# Side-chain replacements in a nanobody against a Ferrimonas protein

The target is a nuclear transport factor 2 family protein from Ferrimonas.

Target sequence: MSPTPQVAHVDPAALLLRRFVALYQQLDHGQLHRLGEVYHPQISFIDPLHRVEGLPALTHYFDGLYRRLKQCRVQIHDQLVQGDQAALYWTMEFNHPSLNHGDTVRLEGHSHLKFGALIHYHRDYFDAGQMLYEQLPLLGSVIRRVKLRVAP

Starting nanobody, numbered sequentially along the chain: EVQLLESGGGEVQPGGSLRLSCAASGFTFSDSYMSWYRQAPGKQREWVSTISPDGETSYAESVKGRFTISRDNAKNTLYLQMSSLRAEDTAVYYCATFIPDSPLPFDPAGKFYWGQGTLVTVKP

The predicted pose of the binder on its target:
Amino acid sequence: MSPTPQVAHVDPAALLLRRFVALYQQLDHGQLHRLGEVYHPQISFIDPLHRVEGLPALTHYFDGLYRRLKQCRVQIHDQLVQGDQAALYWTMEFNHPSLNHGDTVRLEGHSHLKFGALIHYHRDYFDAGQMLYEQLPLLGSVIRRVKLRVAP
Amino acid sequence: EVQLLESGGGEVQPGGSLRLSCAASGFTFSDSYMSWYRQAPGKQREWVSTISPDGETSYAESVKGRFTISRDNAKNTLYLQMSSLRAEDTAVYYCATFIPDSPLPFDPAGKFYWGQGTLVTVKP
Repeated sequence: MSPTPQVAHVDPAALLLRRFVALYQQLDHGQLHRLGEVYHPQISFIDPLHRVEGLPALTHYFDGLYRRLKQCRVQIHDQLVQGDQAALYWTMEFNHPSLNHGDTVRLEGHSHLKFGALIHYHRDYFDAGQMLYEQLPLLGSVIRRVKLRVAP
Repeated sequence: EVQLLESGGGEVQPGGSLRLSCAASGFTFSDSYMSWYRQAPGKQREWVSTISPDGETSYAESVKGRFTISRDNAKNTLYLQMSSLRAEDTAVYYCATFIPDSPLPFDPAGKFYWGQGTLVTVKP
């Protein structure tokens, strides 16, 4: 059975991913009402610290994360797309009054997305120790304890 | 006790208008993200619109330009003004919010609340 040819100039997956990239690169506290534009109501979201189920819970989770961030910038510099999945590679820079003495925190990571008409699975991969280490003037033993507490 | 009570549904001709209301109680409405969802017969519940505590709005592509979400924080009431209604808008419409369990920052624990819904029927 041969695959059906795609309509090249209107690809729903490409449109969805373009909307997601645009939103993600502009994501801050003022944009969280827009998460439903790209996420399925039953979105499963995972990062190194938490698993969050459902769009309202995700909105609340991001509200808590982004509420105190200053000057958040996300650059997506690579993406790999195959069928109904994508990997997005990014750098995030932000300022938080309680982190790095208020100086810029830089975080590198990537996101695994699974989607249909909307994204129903999103997992972020980044080094939580890298993020926390820059905030603490001492050290590996604290980071190890935190990683052990939050690891599955 | 958290309560969400939708009203304003009914039958309408294609191209007509309806205004839905959701009376909310039992939580701090002015701090909450509030949303409308809908469920047509035989389909999964879908997101329609969200309004932030500060009044910023967003809409599903299928309703942009036709529906307007708003809130009145003094009356703890969420609204959905629907216009240019089409047959595919026929559904039960639900008001929804998420209430966290804990004041701790970055804690995603909490509970979804949905109203009982109000039926909108757009006649053929």

All structures and binding outcomes here are computed rather than measured.

## 1. F98Y

The binder's Phe98, in CDR3, rests against the target's helical Pro56, Ala57 and His60. Does F98Y raise affinity?

Prediction: No, affinity is about unchanged. Tyr98 touches the same residues, so its hydroxyl seems to add little, while binder Phe106 loses contact with target Gly64. Phe98 stays.

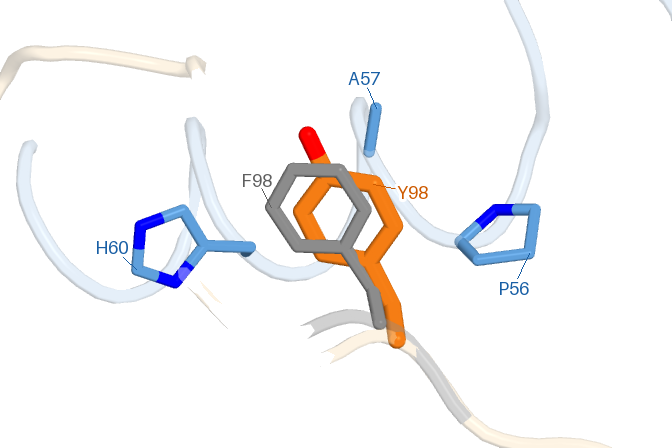
F98Y, with the old side chain gray, the new one orange, and target Pro56, Ala57 and His60 blue. Each close-up shows one of several predicted models, with close polar atoms joined by dashes; a bond that most other predictions lack is treated as absent in the text.

## 2. F112D

Phe112, in CDR3, touches target Pro56. What would you anticipate from F112D?

Prediction: A decline in binding. The variant cannot be placed reliably on the target, but a carboxylate is plausibly a poor partner for proline's nonpolar ring. Phe112 stays.

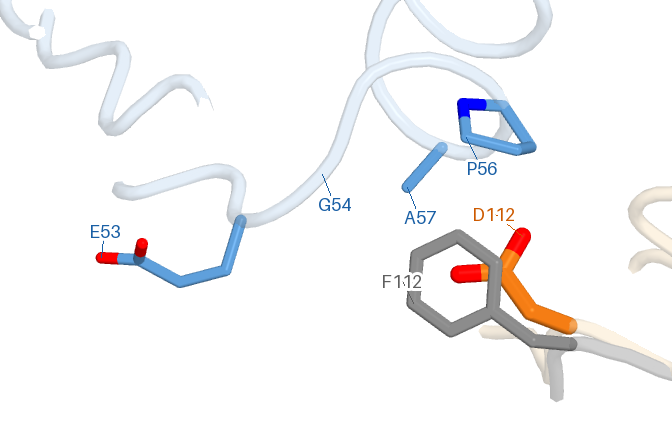
F112D laid onto the earlier pose, near target Glu53, Gly54, Pro56 and Ala57.

## 3. D107L

Asp107, in CDR3, only grazes target His60. Would binding suffer with D107L?

Prediction: Yes, severely. No dependable pose emerges, and so faint a contact does not explain the loss. Aspartate may help shape the loop, and it is retained.

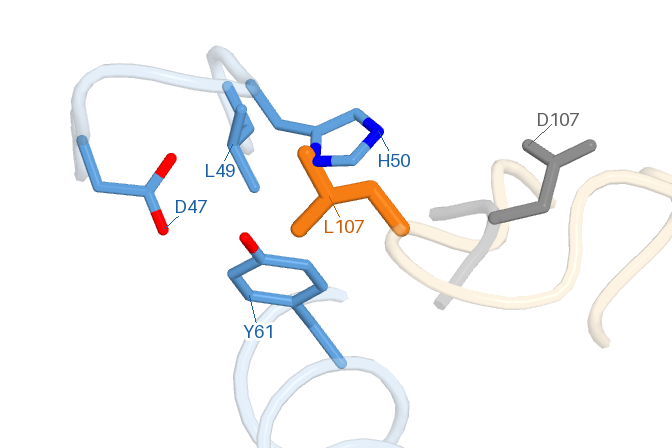
D107L laid onto the earlier pose, near target Asp47, Leu49, His50 and Tyr61.

## 4. E56R

Glu56, in CDR2, lies against target His33. Does E56R improve on the best design so far?

Prediction: Yes, by a wide margin. Arg56 keeps that contact and also reaches target Gly30. Its longer reach, its positive charge or both may suit this patch. E56R is carried forward.

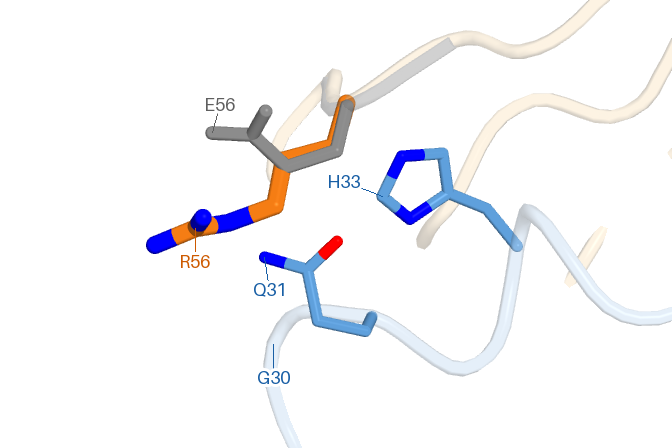
E56R beside target Gly30, Gln31 and His33.

## 5. P108A

Pro108, in CDR3, nestles against target His50, Val52 and Tyr61. Is P108A worth making?

Prediction: Probably not, as binding falls sharply. Ala108 keeps His50 and Tyr61 but loses Val52. Proline's ring probably both fills this space and stiffens the loop, and it stays.

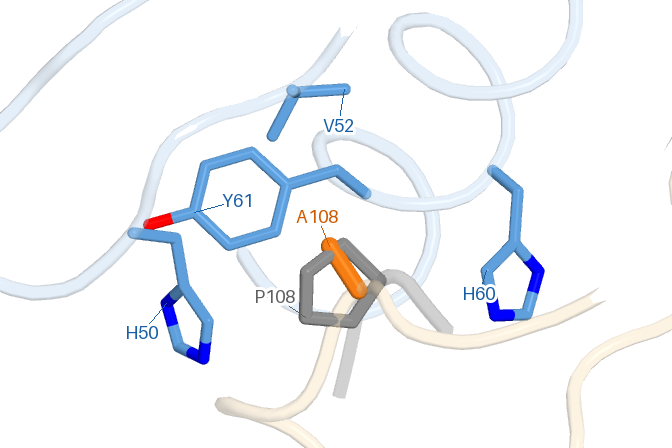
P108A among target His50, Val52, His60 and Tyr61.

## 6. Y33H

The binder's Tyr33, in CDR1, contacts target Leu32, His33, Thr59 and Asp63, hydrogen-bonding to the last. Would Y33H hurt the binder's grip?

Prediction: Yes, it greatly weakens binding. The new contacts are uncertain, but the smaller, more polar histidine ring may cover this partly nonpolar surface poorly. Tyr33 stays.

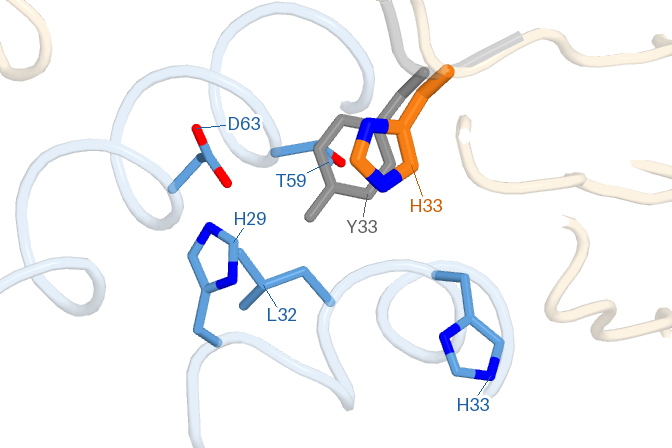
Y33H among target His29, Leu32, His33, Thr59 and Asp63.

## 7. D107S

Binder Asp107 makes only glancing contact with target His60. Is D107S an affinity-raising replacement?

Prediction: No, it reduces affinity. Ser107 gains a backbone hydrogen bond to His60, so the contacts do not account for the decline. Perhaps a small polar residue only partly fills aspartate's role in the loop. Asp107 stays.

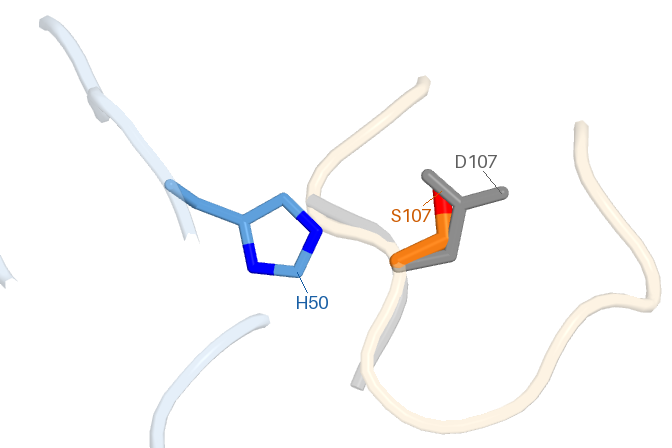
D107S near target His50.

## 8. P108Y

Binder Pro108 meets the target's strand residues His50 and Val52 and its helical Tyr61. If you tried P108Y, what would you expect?

Prediction: A steep decline in binding. Tyr108 keeps His50 and Tyr61 but loses Val52, and binder Phe106 parts from target Leu65. With smaller and larger residues both faring badly, proline's particular shape seems to matter. It is kept.

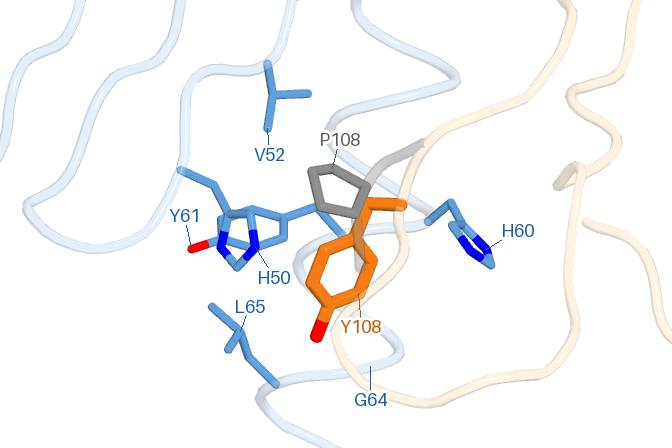
P108Y among target His50, Val52, His60, Tyr61, Gly64 and Leu65.

## 9. R56S

Binder Arg56 spans target Gly30 and His33. If R56S were made, would binding suffer?

Prediction: Yes, it would. Ser56 touches only His33, as glutamate does, which again suggests that length or positive charge helps here. Arg56 stays.

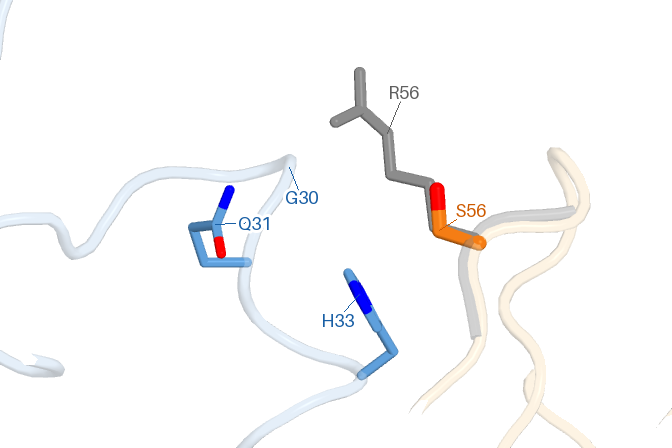
R56S beside target Gly30, Gln31 and His33.

## 10. R56W/D107L

Binder Arg56 touches target Gly30 and His33, while binder Asp107 brushes target His60. Is R56W/D107L an improvement on the best design so far?

Prediction: No, a large step backward. The variant has no trustworthy pose. D107L is very damaging alone and could explain this, so tryptophan's effect remains unknown. Neither replacement is kept.

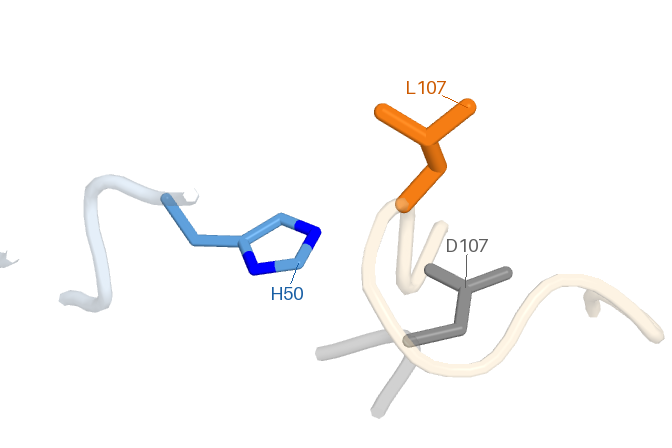
D107L in the double variant, laid onto the earlier pose near target His50.

## 11. S32K/F106Y

Ser32, in CDR1, has no consistent target contact. Phe106, in CDR3, leans on target Gly64 and Leu65 and makes a backbone hydrogen bond to target His50. Is S32K/F106Y worth making?

Prediction: Probably, yes, as binding improves. Lys32 also lacks a steady partner, and Tyr106 keeps phenylalanine's contacts, so the interface offers no clear explanation and neither replacement can take the credit alone. Both are carried forward.

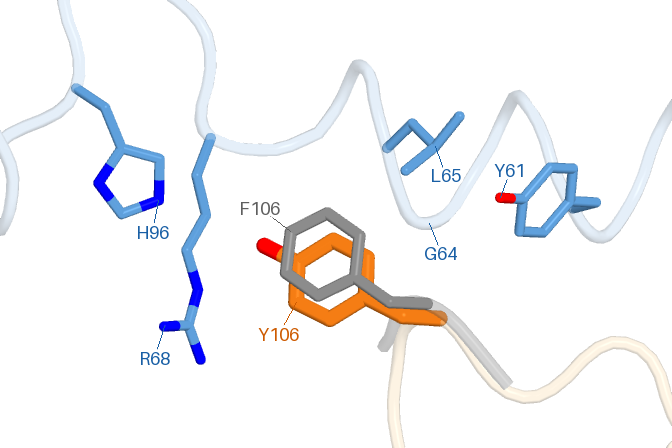
F106Y among target Tyr61, Gly64, Leu65, Arg68 and His96.

## 12. Y106S

Binder Tyr106 covers target Gly64 and Leu65 and has a backbone hydrogen bond to His50. Would Y106S loosen the binder's grip?

Prediction: No, binding should hold steady. Ser106 gives up the packing but keeps the backbone bond, suggesting that the ring is dispensable. With no gain, Tyr106 stays.

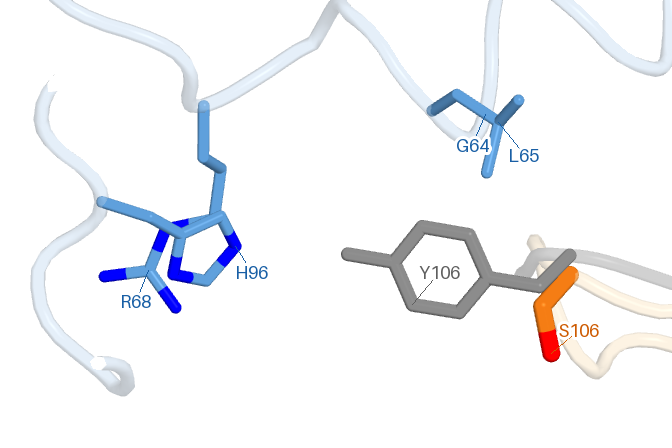
Y106S near target Gly64, Leu65, Arg68 and His96.

## 13. Y33F

Binder Tyr33 sits against target Leu32, His33, Thr59 and Asp63, with a hydrogen bond to Asp63. Does Y33F increase affinity?

Prediction: No, affinity is essentially the same. Phe33 loses the hydrogen bond but preserves the packing. Set beside Y33H, this suggests that the six-membered aromatic ring matters more than the hydroxyl. Tyr33 is retained.

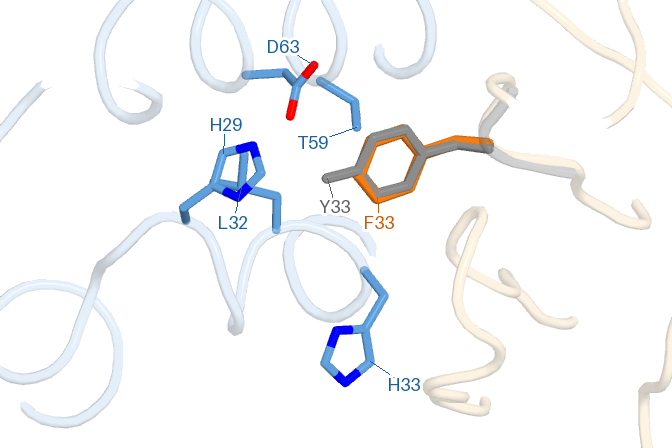
Y33F among target His29, Leu32, His33, Thr59 and Asp63.

## 14. F112T

Binder Phe112 rests on target Pro56. What outcome would you anticipate from F112T?

Prediction: An improvement in binding. Thr112 still touches Pro56, so the contacts alone do not say why. A compact, uncharged side chain with a methyl group may fit more easily than phenylalanine while avoiding the cost of aspartate's charge. F112T is carried forward.

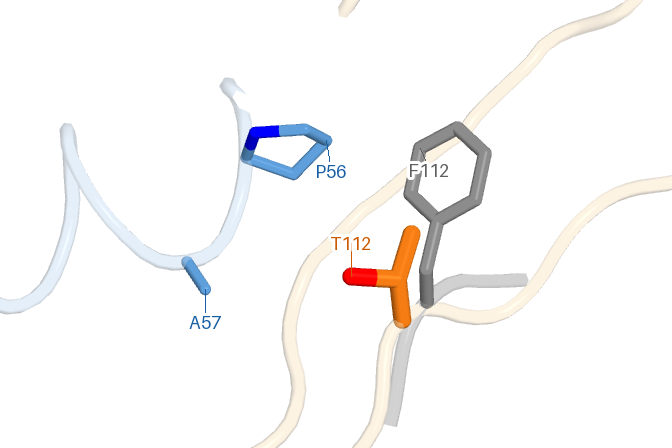
F112T beside target Pro56 and Ala57.

## 15. F98Y

Binder Phe98 contacts target Pro56, Ala57 and His60, now sharing Pro56 with binder Thr112. Would binding suffer with F98Y in this setting?

Prediction: No, it holds steady. Tyr98 keeps the same partners, and its hydroxyl again seems to offer little. Elsewhere, at no evident cost, binder Thr57 loses its backbone hydrogen bond to target His33, and binder Pro108 loses target Val52 and Tyr61. Phe98 stays.

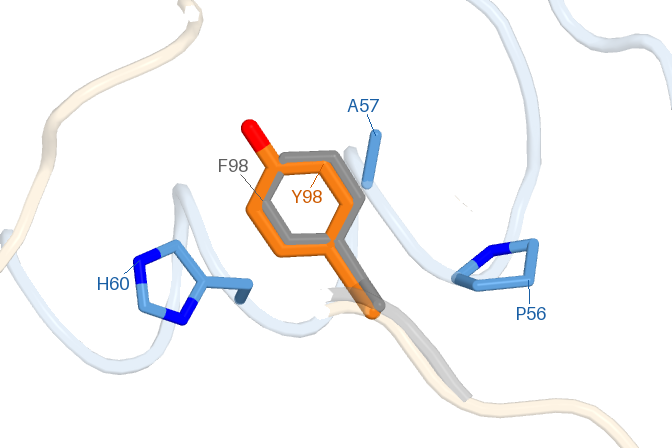
F98Y beside target Pro56, Ala57 and His60.

## What this target wants from a binder

The best design overall carries S32K/E56R/F106Y/F112T and is predicted to bind far better than the start, with a confidently modelled interface.

Final sequence: EVQLLESGGGEVQPGGSLRLSCAASGFTFSDKYMSWYRQAPGKQREWVSTISPDGRTSYAESVKGRFTISRDNAKNTLYLQMSSLRAEDTAVYYCATFIPDSPLPYDPAGKTYWGQGTLVTVKP

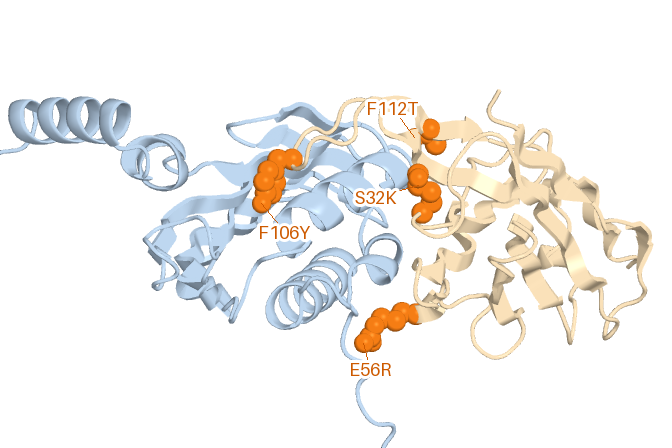
The final complex, with the target pale blue, the binder pale orange and side chains that differ from the start as orange spheres.

Around target His33, the predictions favor tyrosine or phenylalanine at binder position 33 and arginine at 56, where it also reaches target Gly30. Binder Thr50, Thr57 and Ser58 share this patch, and framework Tyr37 and Trp47 both touch target Leu55, though no variant tests these positions.

In CDR3, the predictions favor phenylalanine or tyrosine at 98 against the target's helix, aspartate at 107 despite its slight contact, proline at 108, and compact, neutral threonine at 112. Position 106 is more permissive: every residue tried keeps the backbone bond to target His50. Tyr106 also hydrogen-bonds to target His96 in the final model, but its benefit appears only together with binder Lys32.

The choices to avoid, by these predictions, are histidine at binder position 33, glutamate or serine at 56, leucine or serine at 107, alanine or tyrosine at 108, and aspartate at 112.